# Nanobody mutants against LsrG

The target was the bacterial autoinducer-2 (AI-2) modifying protein LsrG.

Target sequence: MYVVLVKFRARTEFAERFRALVYEQAANSLGREAACRRFDVAFDPNNGAAYLLYEVYDDRAAFDAHLQTEHFKVFDAAVRDGIESKEVSCWELADGNPR

Starting nanobody, numbered sequentially along the chain: DVQLVESGGGLVQAGGSLRLSCAASGFTFSDNAMYWGRQAPGKGREWVSGIDANGDGAAYASSVKGRFTISRDNAKNTLYLQMNNLKPEDTALYYCVKRRVILDPGLGLIGVFDYWGQGTQVTVSS

Modelled complex:
């Protein structure tokens, strides 16, 4: 399985809207993409503008397909001007680890 | 009310083929990814295959890849599983499955769970 970690830092004035948008994106990926196995949204309790997304897909091709979905493109466009930074790292899930 | 009604199961000899159907109602079928699961006697439930809401992407368990094909007809609200080259280990109760994601505007993502149909029995004899 293919793991994607995304770290966002939203602008302070955008943080509440970013929260709504990122939860909507998580729900769309979980509900529309058969190969999206997990999509967790975490936040930093000491910085309400900082978010961590833990995403699990069947494989890299499934993640590449995720990036082409309309719901992702809408999300990406909606947050672009409201974020200060976005970091993406990609990992392979070790065998025997279903999380 | 979500309803998932499977059909097309039966008894088949090893090497044979079956096509399962699932009639879906009570939700917007074309907005939802759909899945097949199965439960063999004395075993836990197992995910078999899934297909994207629009039908463009499909995924398979390694045990069925290359033998089973998932498909959907969004105009008919119907999910299919074409099962070829069936083996005795494919013997199971096969379920149509829909994921439900609950989003609360104030609380965020508050629930993810699955609806399972009643199932259709597939028995593969040697």
């Amino acid at each position: 399985m293919y793991v994607v970690l995304v770290k966002f830092r939203a602008r302070t004035e955008f943080a509440e809207r970013f929260r709504a948008l990122v939860y909507e994106q998580a729900a769309n990926s979980l509900g529309r993409e058969a190969a999206c196995r997990r999509f967790d949204v975490a936040f930093d309790p000491n910085n309400g503008a900082a978010y961590l997304l833990y995403e699990v897909y069947d494989d890299r091709a499934a993640f590449d397909a995720h990036l082409q979905t309309e719901h992702f493109k809408v999300f990406d466009a909606a947050v672009r001007d409201g974020i200060e930074s976005k970091e993406v790292s990609c990992w392979e899930l070790a065998d025997g680890n279903p999380r | 009310d979500v309803q998932l009604v499977e059909s097309g199961g039966g008894l088949v000899q090893a090497g044979g083929s079956l096509r399962l159907s699932c009639a879906a109602s009570g939700f917007t079928f074309s907005d939802n990814a759909m899945y097949w699961g199965r439960q063999a006697p004395g075993k836990g439930r197992e995910w078999v295959s899934g297909i994207d809401a629009n039908g463009d992407g499909a995924a398979y368990a390694s045990s069925v890849k290359g033998r089973f094909t998932i498909s959907r007809d969004n105009a008919k609200n119907t999910l299919y599983l074409q099962m070829n080259n069936l083996k005795p280990e494919d013997t199971a109760l096969y379920y149509c499955v829909k994921r439900r994601v609950i989003l609360d505007p104030g609380l965020g993502l508050i629930g993810v769970f699955d609806y399972w149909g009643q199932g259709t029995q597939v028995t593969v004899s040697s």

Nothing was measured at the bench; all structures and effects on binding are predictions.

## 1. p.Asp52Gln/p.Gly108Ile

This mutant scored far below the starting nanobody, which remained the working design. Asp52 in CDR2 had hydrogen-bonded to the backbone of target Ala34, while Gly108 in CDR3 only grazed target Tyr23. The mutant could not be placed reliably, and either change could have been responsible.

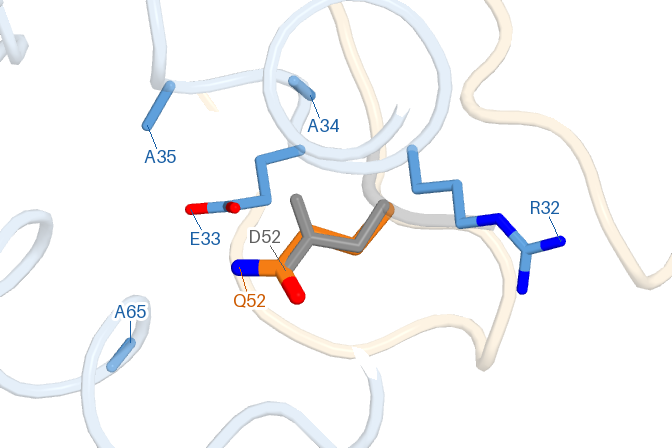
Binder change p.Asp52Gln near target Arg32 to Ala35 and Ala65, with the old side chain gray, the new one orange and target residues blue. The close-ups each come from a single predicted structure, whose polar contacts are dashed; the discussion ignores those that don't recur across predictions.

## 2. p.Asp52Val

With this change alone, the modelled interface deteriorated sharply. Valine has no side-chain group to replace aspartate's hydrogen bond to the backbone of target Ala34, which may explain why no dependable pose emerged.

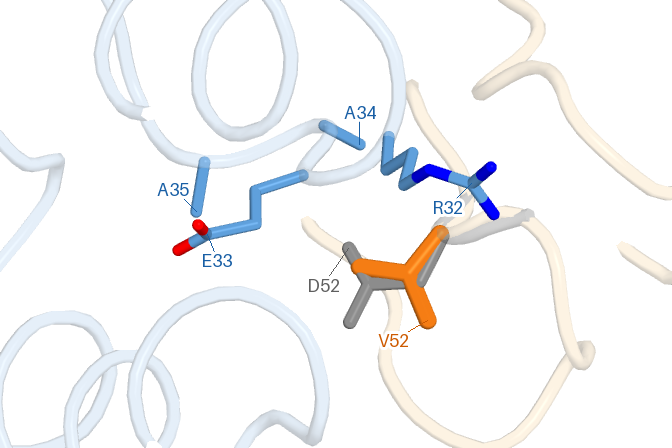
Binder change p.Asp52Val overlaid on the earlier pose, near target Arg32 to Ala35.

## 3. p.Ala53Tyr/p.Arg99Trp

The calculation disfavored this pair. Ala53 in CDR2 had rested against target Arg32, sharing a backbone hydrogen bond, and Arg99 in CDR3 had bonded to the backbone of target Cys36. The new pose was uncertain, and either bulky aromatic could have disrupted these close approaches.

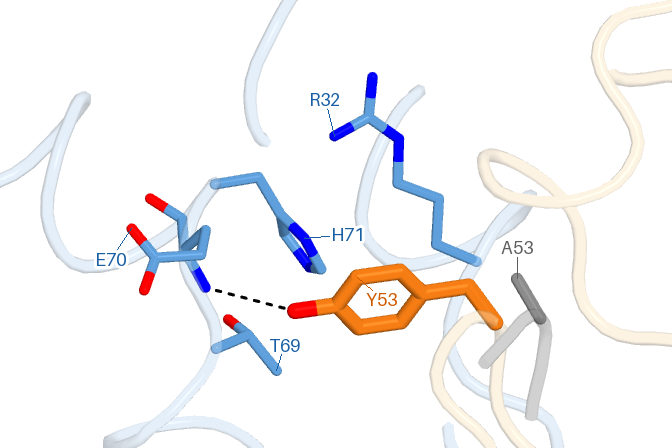
Binder change p.Ala53Tyr near target Arg32 and Thr69 to His71.

## 4. p.Gly106Ser

This change was predicted to be tolerated, with no real gain, and was not kept. Neither glycine nor serine made lasting contact with the target from this CDR3 position.

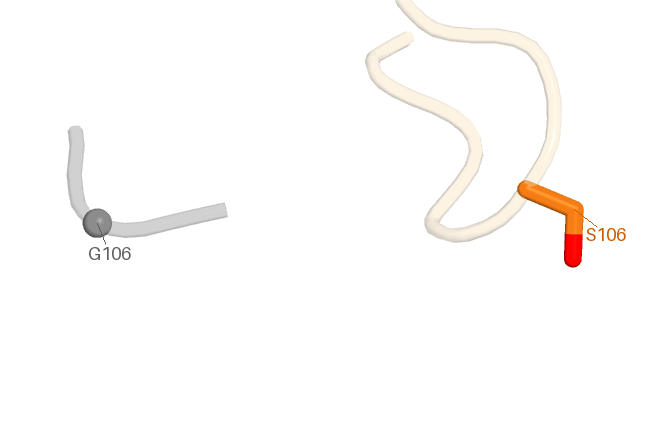
Binder change p.Gly106Ser, with the old binder overlaid on the new pose and no target residue close enough to draw.

## 5. p.Asp52Glu

Glutamate was predicted to be severely damaging, leaving no reliable pose. It preserved the charge of Asp52 but added a methylene group. The hydrogen bond to the backbone of target Ala34 therefore probably depended on aspartate's short reach as well as its chemistry.

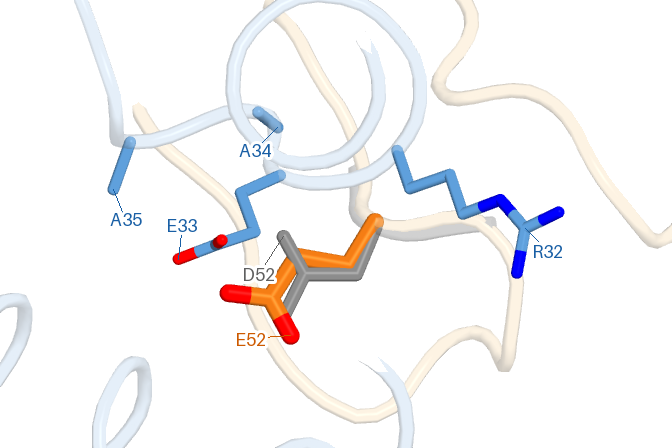
Binder change p.Asp52Glu near target Arg32 to Ala35.

## 6. p.Ala33Lys/p.Val101Asp

The mutant scored far below the working design, and its placement was unresolved. Ala33 in CDR1 had nestled against target Arg32 and Ala34, with a backbone hydrogen bond to target Gly31. Val101 in CDR3 had lain against target Ala27 and Leu30. Lysine may have been too long for the first site, and aspartate too polar for the second.

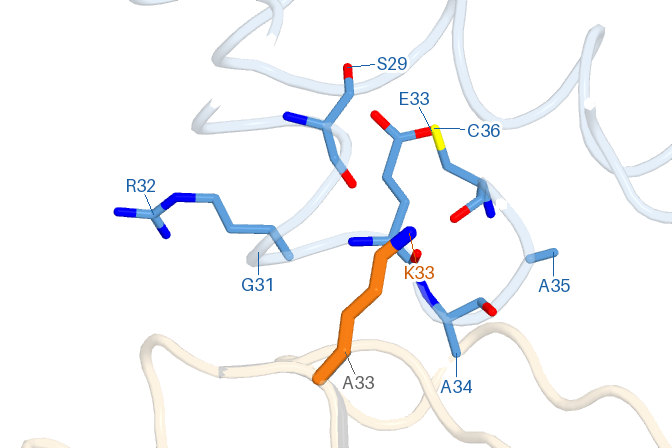
Binder change p.Ala33Lys overlaid on the earlier pose, near target Ser29 and Gly31 to Cys36.

## 7. p.Arg99Ser/p.Leu109Gly

These CDR3 changes were strongly disfavored, and no trustworthy pose remained. Serine was probably too short to reproduce Arg99's bond to the backbone of target Cys36. Glycine removed the side chain that had covered target Tyr23, Ala26 and Ala27, and may also have loosened the loop.

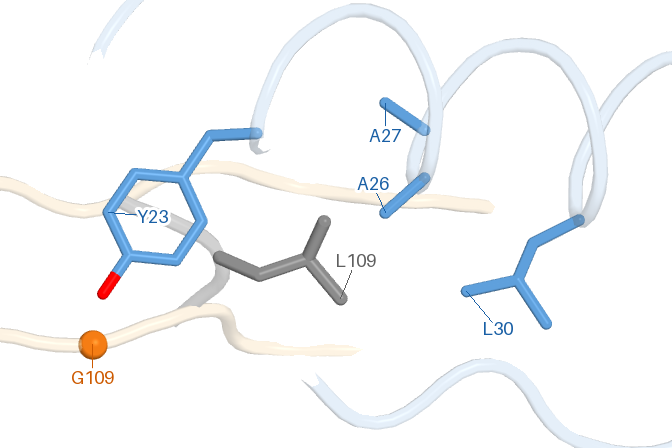
Binder change p.Leu109Gly overlaid on the earlier pose, near target Tyr23, Ala26, Ala27 and Leu30.

## 8. p.Leu109Arg

The modelled interface improved, and this mutant became the working design. Arginine gave up leucine's packing against the target helix, only brushing Tyr23. However, binder Gly108 gained a backbone hydrogen bond to that tyrosine, and binder Ile110 settled against it. The benefit thus appeared to come from a rearrangement of CDR3.

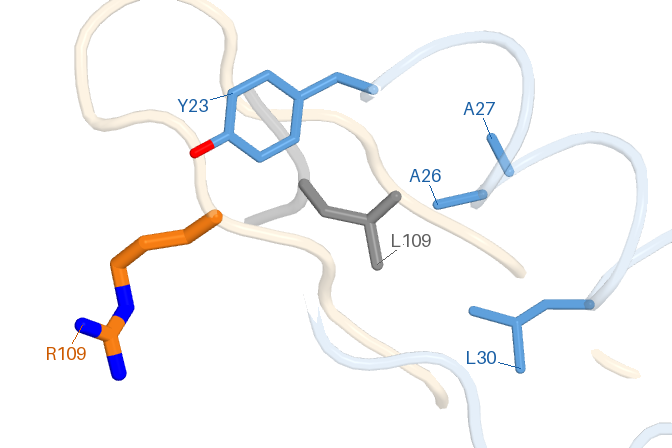
Binder change p.Leu109Arg near target Tyr23, Ala26, Ala27 and Leu30.

## 9. p.Arg99Tyr/p.Pro105Trp

This CDR3 pair was predicted to be highly damaging. In the working design, Arg99 hydrogen-bonded to the backbone of target Leu30 and Cys36, and the backbone of Pro105 bonded to target Arg19. The mutant had no credible pose. Tyrosine could hardly mimic arginine's multiple hydrogen-bond donors, though tryptophan's bulk may also have mattered.

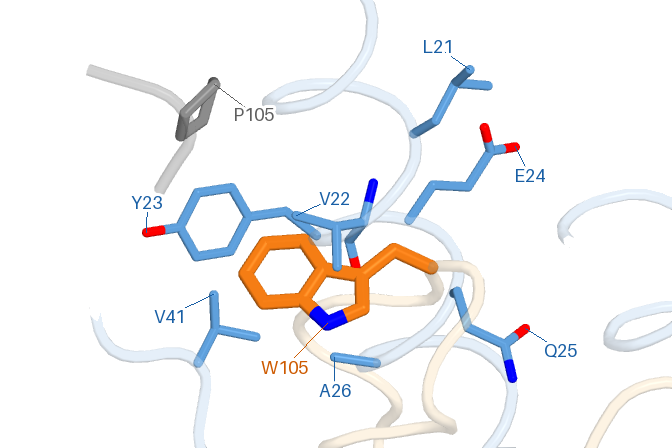
Binder change p.Pro105Trp overlaid on the earlier pose, near target Leu21 to Ala26 and Val41.

## 10. p.Asp31Asn/p.Ala33Trp

A steep deterioration of the modelled interface followed these CDR1 changes. Asparagine lacked the charge behind Asp31's salt bridge to target Arg32, and tryptophan put a large ring where Ala33 had fitted against target Arg32 and Ala34. Either could explain the loss of a dependable pose.

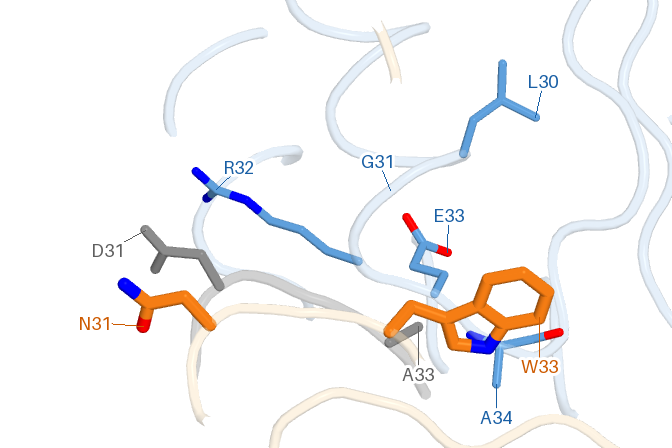
Binder changes p.Ala33Trp and p.Asp31Asn near target Leu30 to Ala34.

## 11. p.Val101Gly/p.Ile110Leu

The calculation strongly disfavored this mutant. Binder position 101 lost its hold on target Ala27 and Leu30, and position 110 left target Tyr23. The pose shifted, separating binder Leu103 and Gly108 from target Tyr23, and framework Trp47 from target Arg37.

New packing by binder Ile102 against target Leu30, and by binder Leu107 against target Arg38 and Val56, did not compensate. Removing valine's nonpolar side chain was a plausible cause, but was not tested alone.

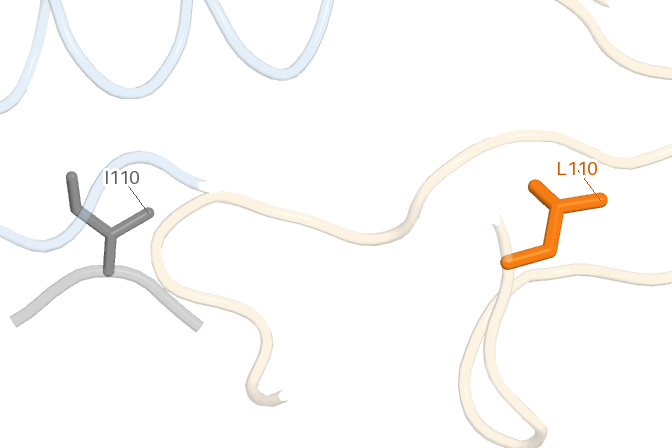
Binder change p.Ile110Leu, with the old binder overlaid on the new pose and no target residue close enough to draw.

## 12. p.Ala33Trp/p.Arg99Leu

This combination scored far below the working design and could not be positioned with confidence. Tryptophan probably crowded the space Ala33 had occupied beside target Gly31, Arg32 and Ala34. Leucine's side chain could not supply Arg99's hydrogen bonds to target Leu30 and Cys36.

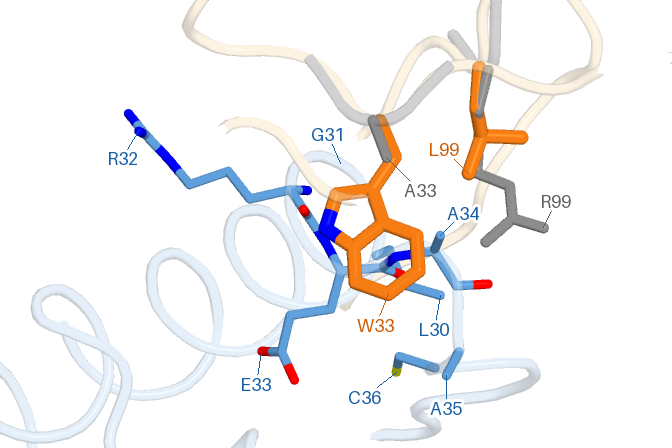
Binder changes p.Ala33Trp and p.Arg99Leu overlaid on the earlier pose, near target Leu30 to Cys36.

## 13. p.Tyr35Phe/p.Ala53Gly

The predicted damage from these small changes was large. Phe35 in CDR1 still packed against target Ala34, as tyrosine had. Gly53, however, lost alanine's packing and backbone hydrogen bond with target Arg32, and binder Asp31 lost its salt bridge and packing with the same arginine. This pointed toward the glycine, although removal of tyrosine's hydroxyl could have contributed.

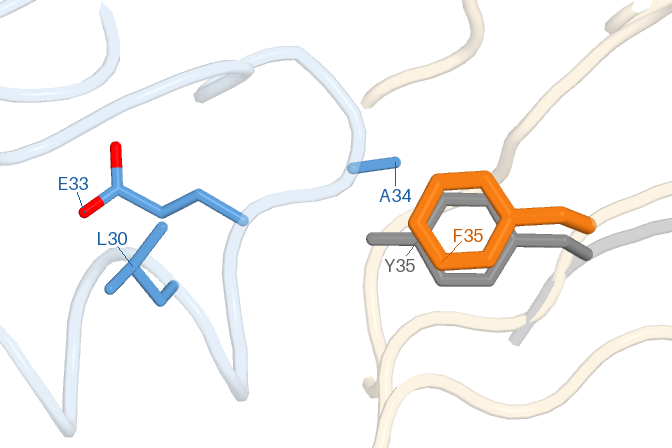
Binder change p.Tyr35Phe near target Leu30, Glu33 and Ala34.

## 14. p.Val101Ile/p.Pro105Leu/p.Phe113Tyr

These CDR3 changes were together predicted to be advantageous, and all entered the working design. Ile101 kept valine's contacts with target Ala27 and Leu30 and also reached target Gly31. Leu105 retained the backbone hydrogen bond to target Arg19 while adding packing against target Ala20 and Tyr23. Position 113 had no persistent target contact before or after. Broader nonpolar coverage of the helix was a likely explanation, but no single change could be credited.

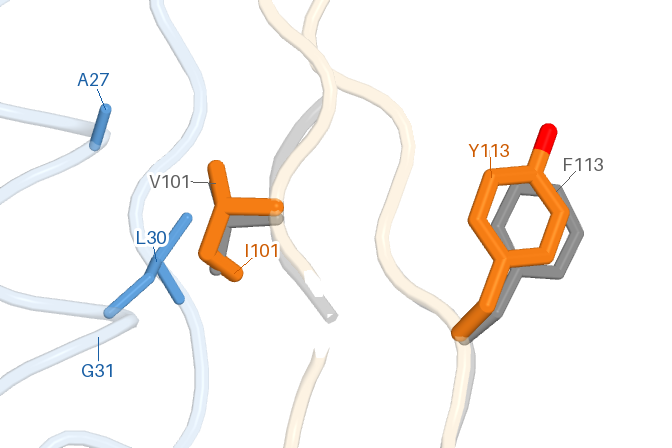
Binder changes p.Val101Ile and p.Phe113Tyr, with target Ala27, Leu30 and Gly31.

## 15. p.Arg100Met/p.Ile110Leu

The calculation favored this CDR3 pair, which was carried into the working design. Ile110 had by now only skimmed target Tyr23, Ala26, Leu30 and Val41, whereas leucine packed against target Tyr23, Ala27 and Leu30. Binder Arg99 also gained packing against target Leu30. Neither residue at position 100 engaged the target steadily, though an indirect effect was possible.

The same leucine had made no stable contact alongside Gly101 in mutant 11, suggesting that its fit depended on the rest of the loop.

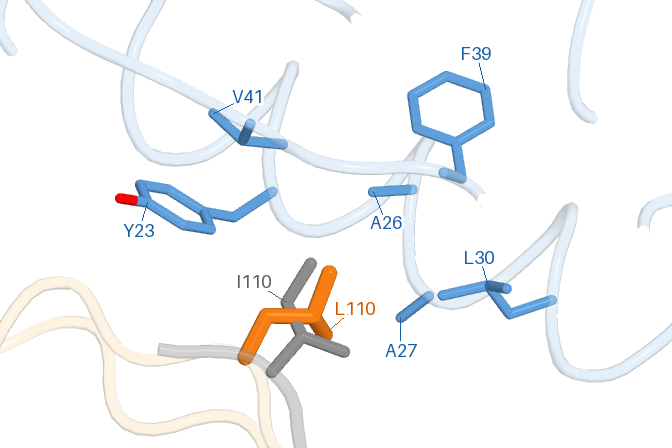
Binder change p.Ile110Leu near target Tyr23, Ala26, Ala27, Leu30, Phe39 and Val41.

## 16. p.Asn54Asp

The mutant scored about level with the working design and was not adopted. This CDR2 position made no sustained target contact with either side chain, consistent with the added charge mattering little.

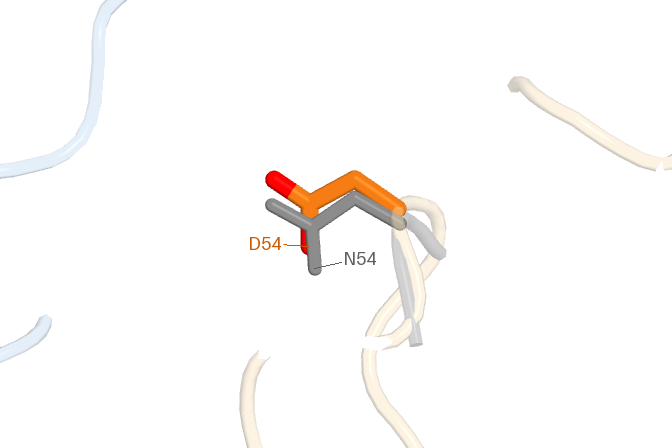
Binder change p.Asn54Asp, with no target residue close enough to draw.

## 17. p.Ala33Asn/p.Tyr35Phe/p.Asp52Trp

The modelled interface deteriorated severely, and the working design stood. All three original residues had contacted target Ala34, and the mutant had no reliable pose. Tryptophan removed the carboxylate that had bonded to that residue's backbone, a likely cause given mutants 2 and 5. The larger, polar Asn33 or the missing hydroxyl at binder position 35 may have added to the loss.

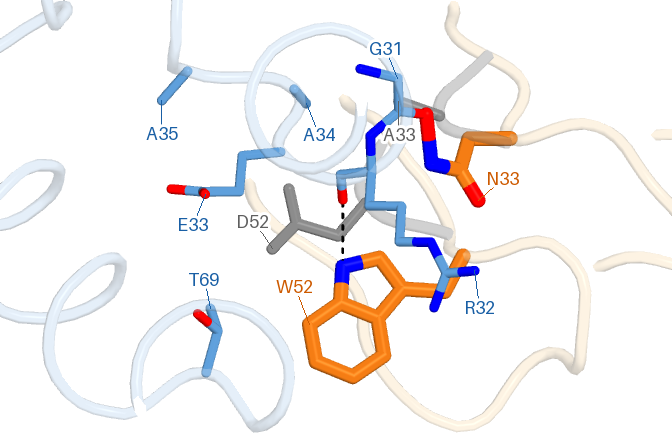
Binder changes p.Ala33Asn and p.Asp52Trp near target Gly31 to Ala35 and Thr69.

## The final design and what LsrG favors

Mutant 15 was the best design, scoring far above the start with a confidently predicted interface. It carried p.Arg100Met/p.Val101Ile/p.Pro105Leu/p.Leu109Arg/p.Ile110Leu/p.Phe113Tyr, all in CDR3.

Final sequence: DVQLVESGGGLVQAGGSLRLSCAASGFTFSDNAMYWGRQAPGKGREWVSGIDANGDGAAYASSVKGRFTISRDNAKNTLYLQMNNLKPEDTALYYCVKRMIILDLGLGRLGVYDYWGQGTQVTVSS

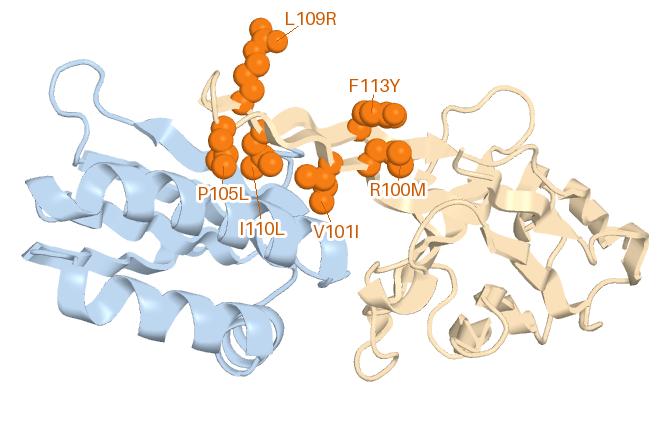
The final complex, with the target pale blue, the binder pale orange and the side chains that differ from the start as orange spheres.

Around target Gly31 to Cys36, the predictions favored keeping the original, closely fitted residues. On the binder, these were acidic Asp31 for the salt bridge to target Arg32, small Ala33 and Ala53 for close backbone pairing, and aromatic Tyr35 against target Ala34. Short, acidic Asp52 and long, basic Arg99 supplied hydrogen bonds to the target backbone, while framework Trp47 rested against target Arg37.

Along the helical surface from target Arg19 to Leu30, the predictions favored aliphatic side chains: binder Ile101, Leu103, Leu105 and Leu110. Arginine was preferred to leucine at binder position 109, apparently letting its neighbors engage target Tyr23. Binder positions 54 and 106 tolerated the changes tried, without gain.

The clearest change to avoid was replacement of binder Asp52, even by glutamate. Mutants that replaced Arg99, enlarged Ala33, altered Ala53, neutralized Asp31, or put glycine or aspartate at binder position 101 were also disfavored, although each of those changes was only tested in combination.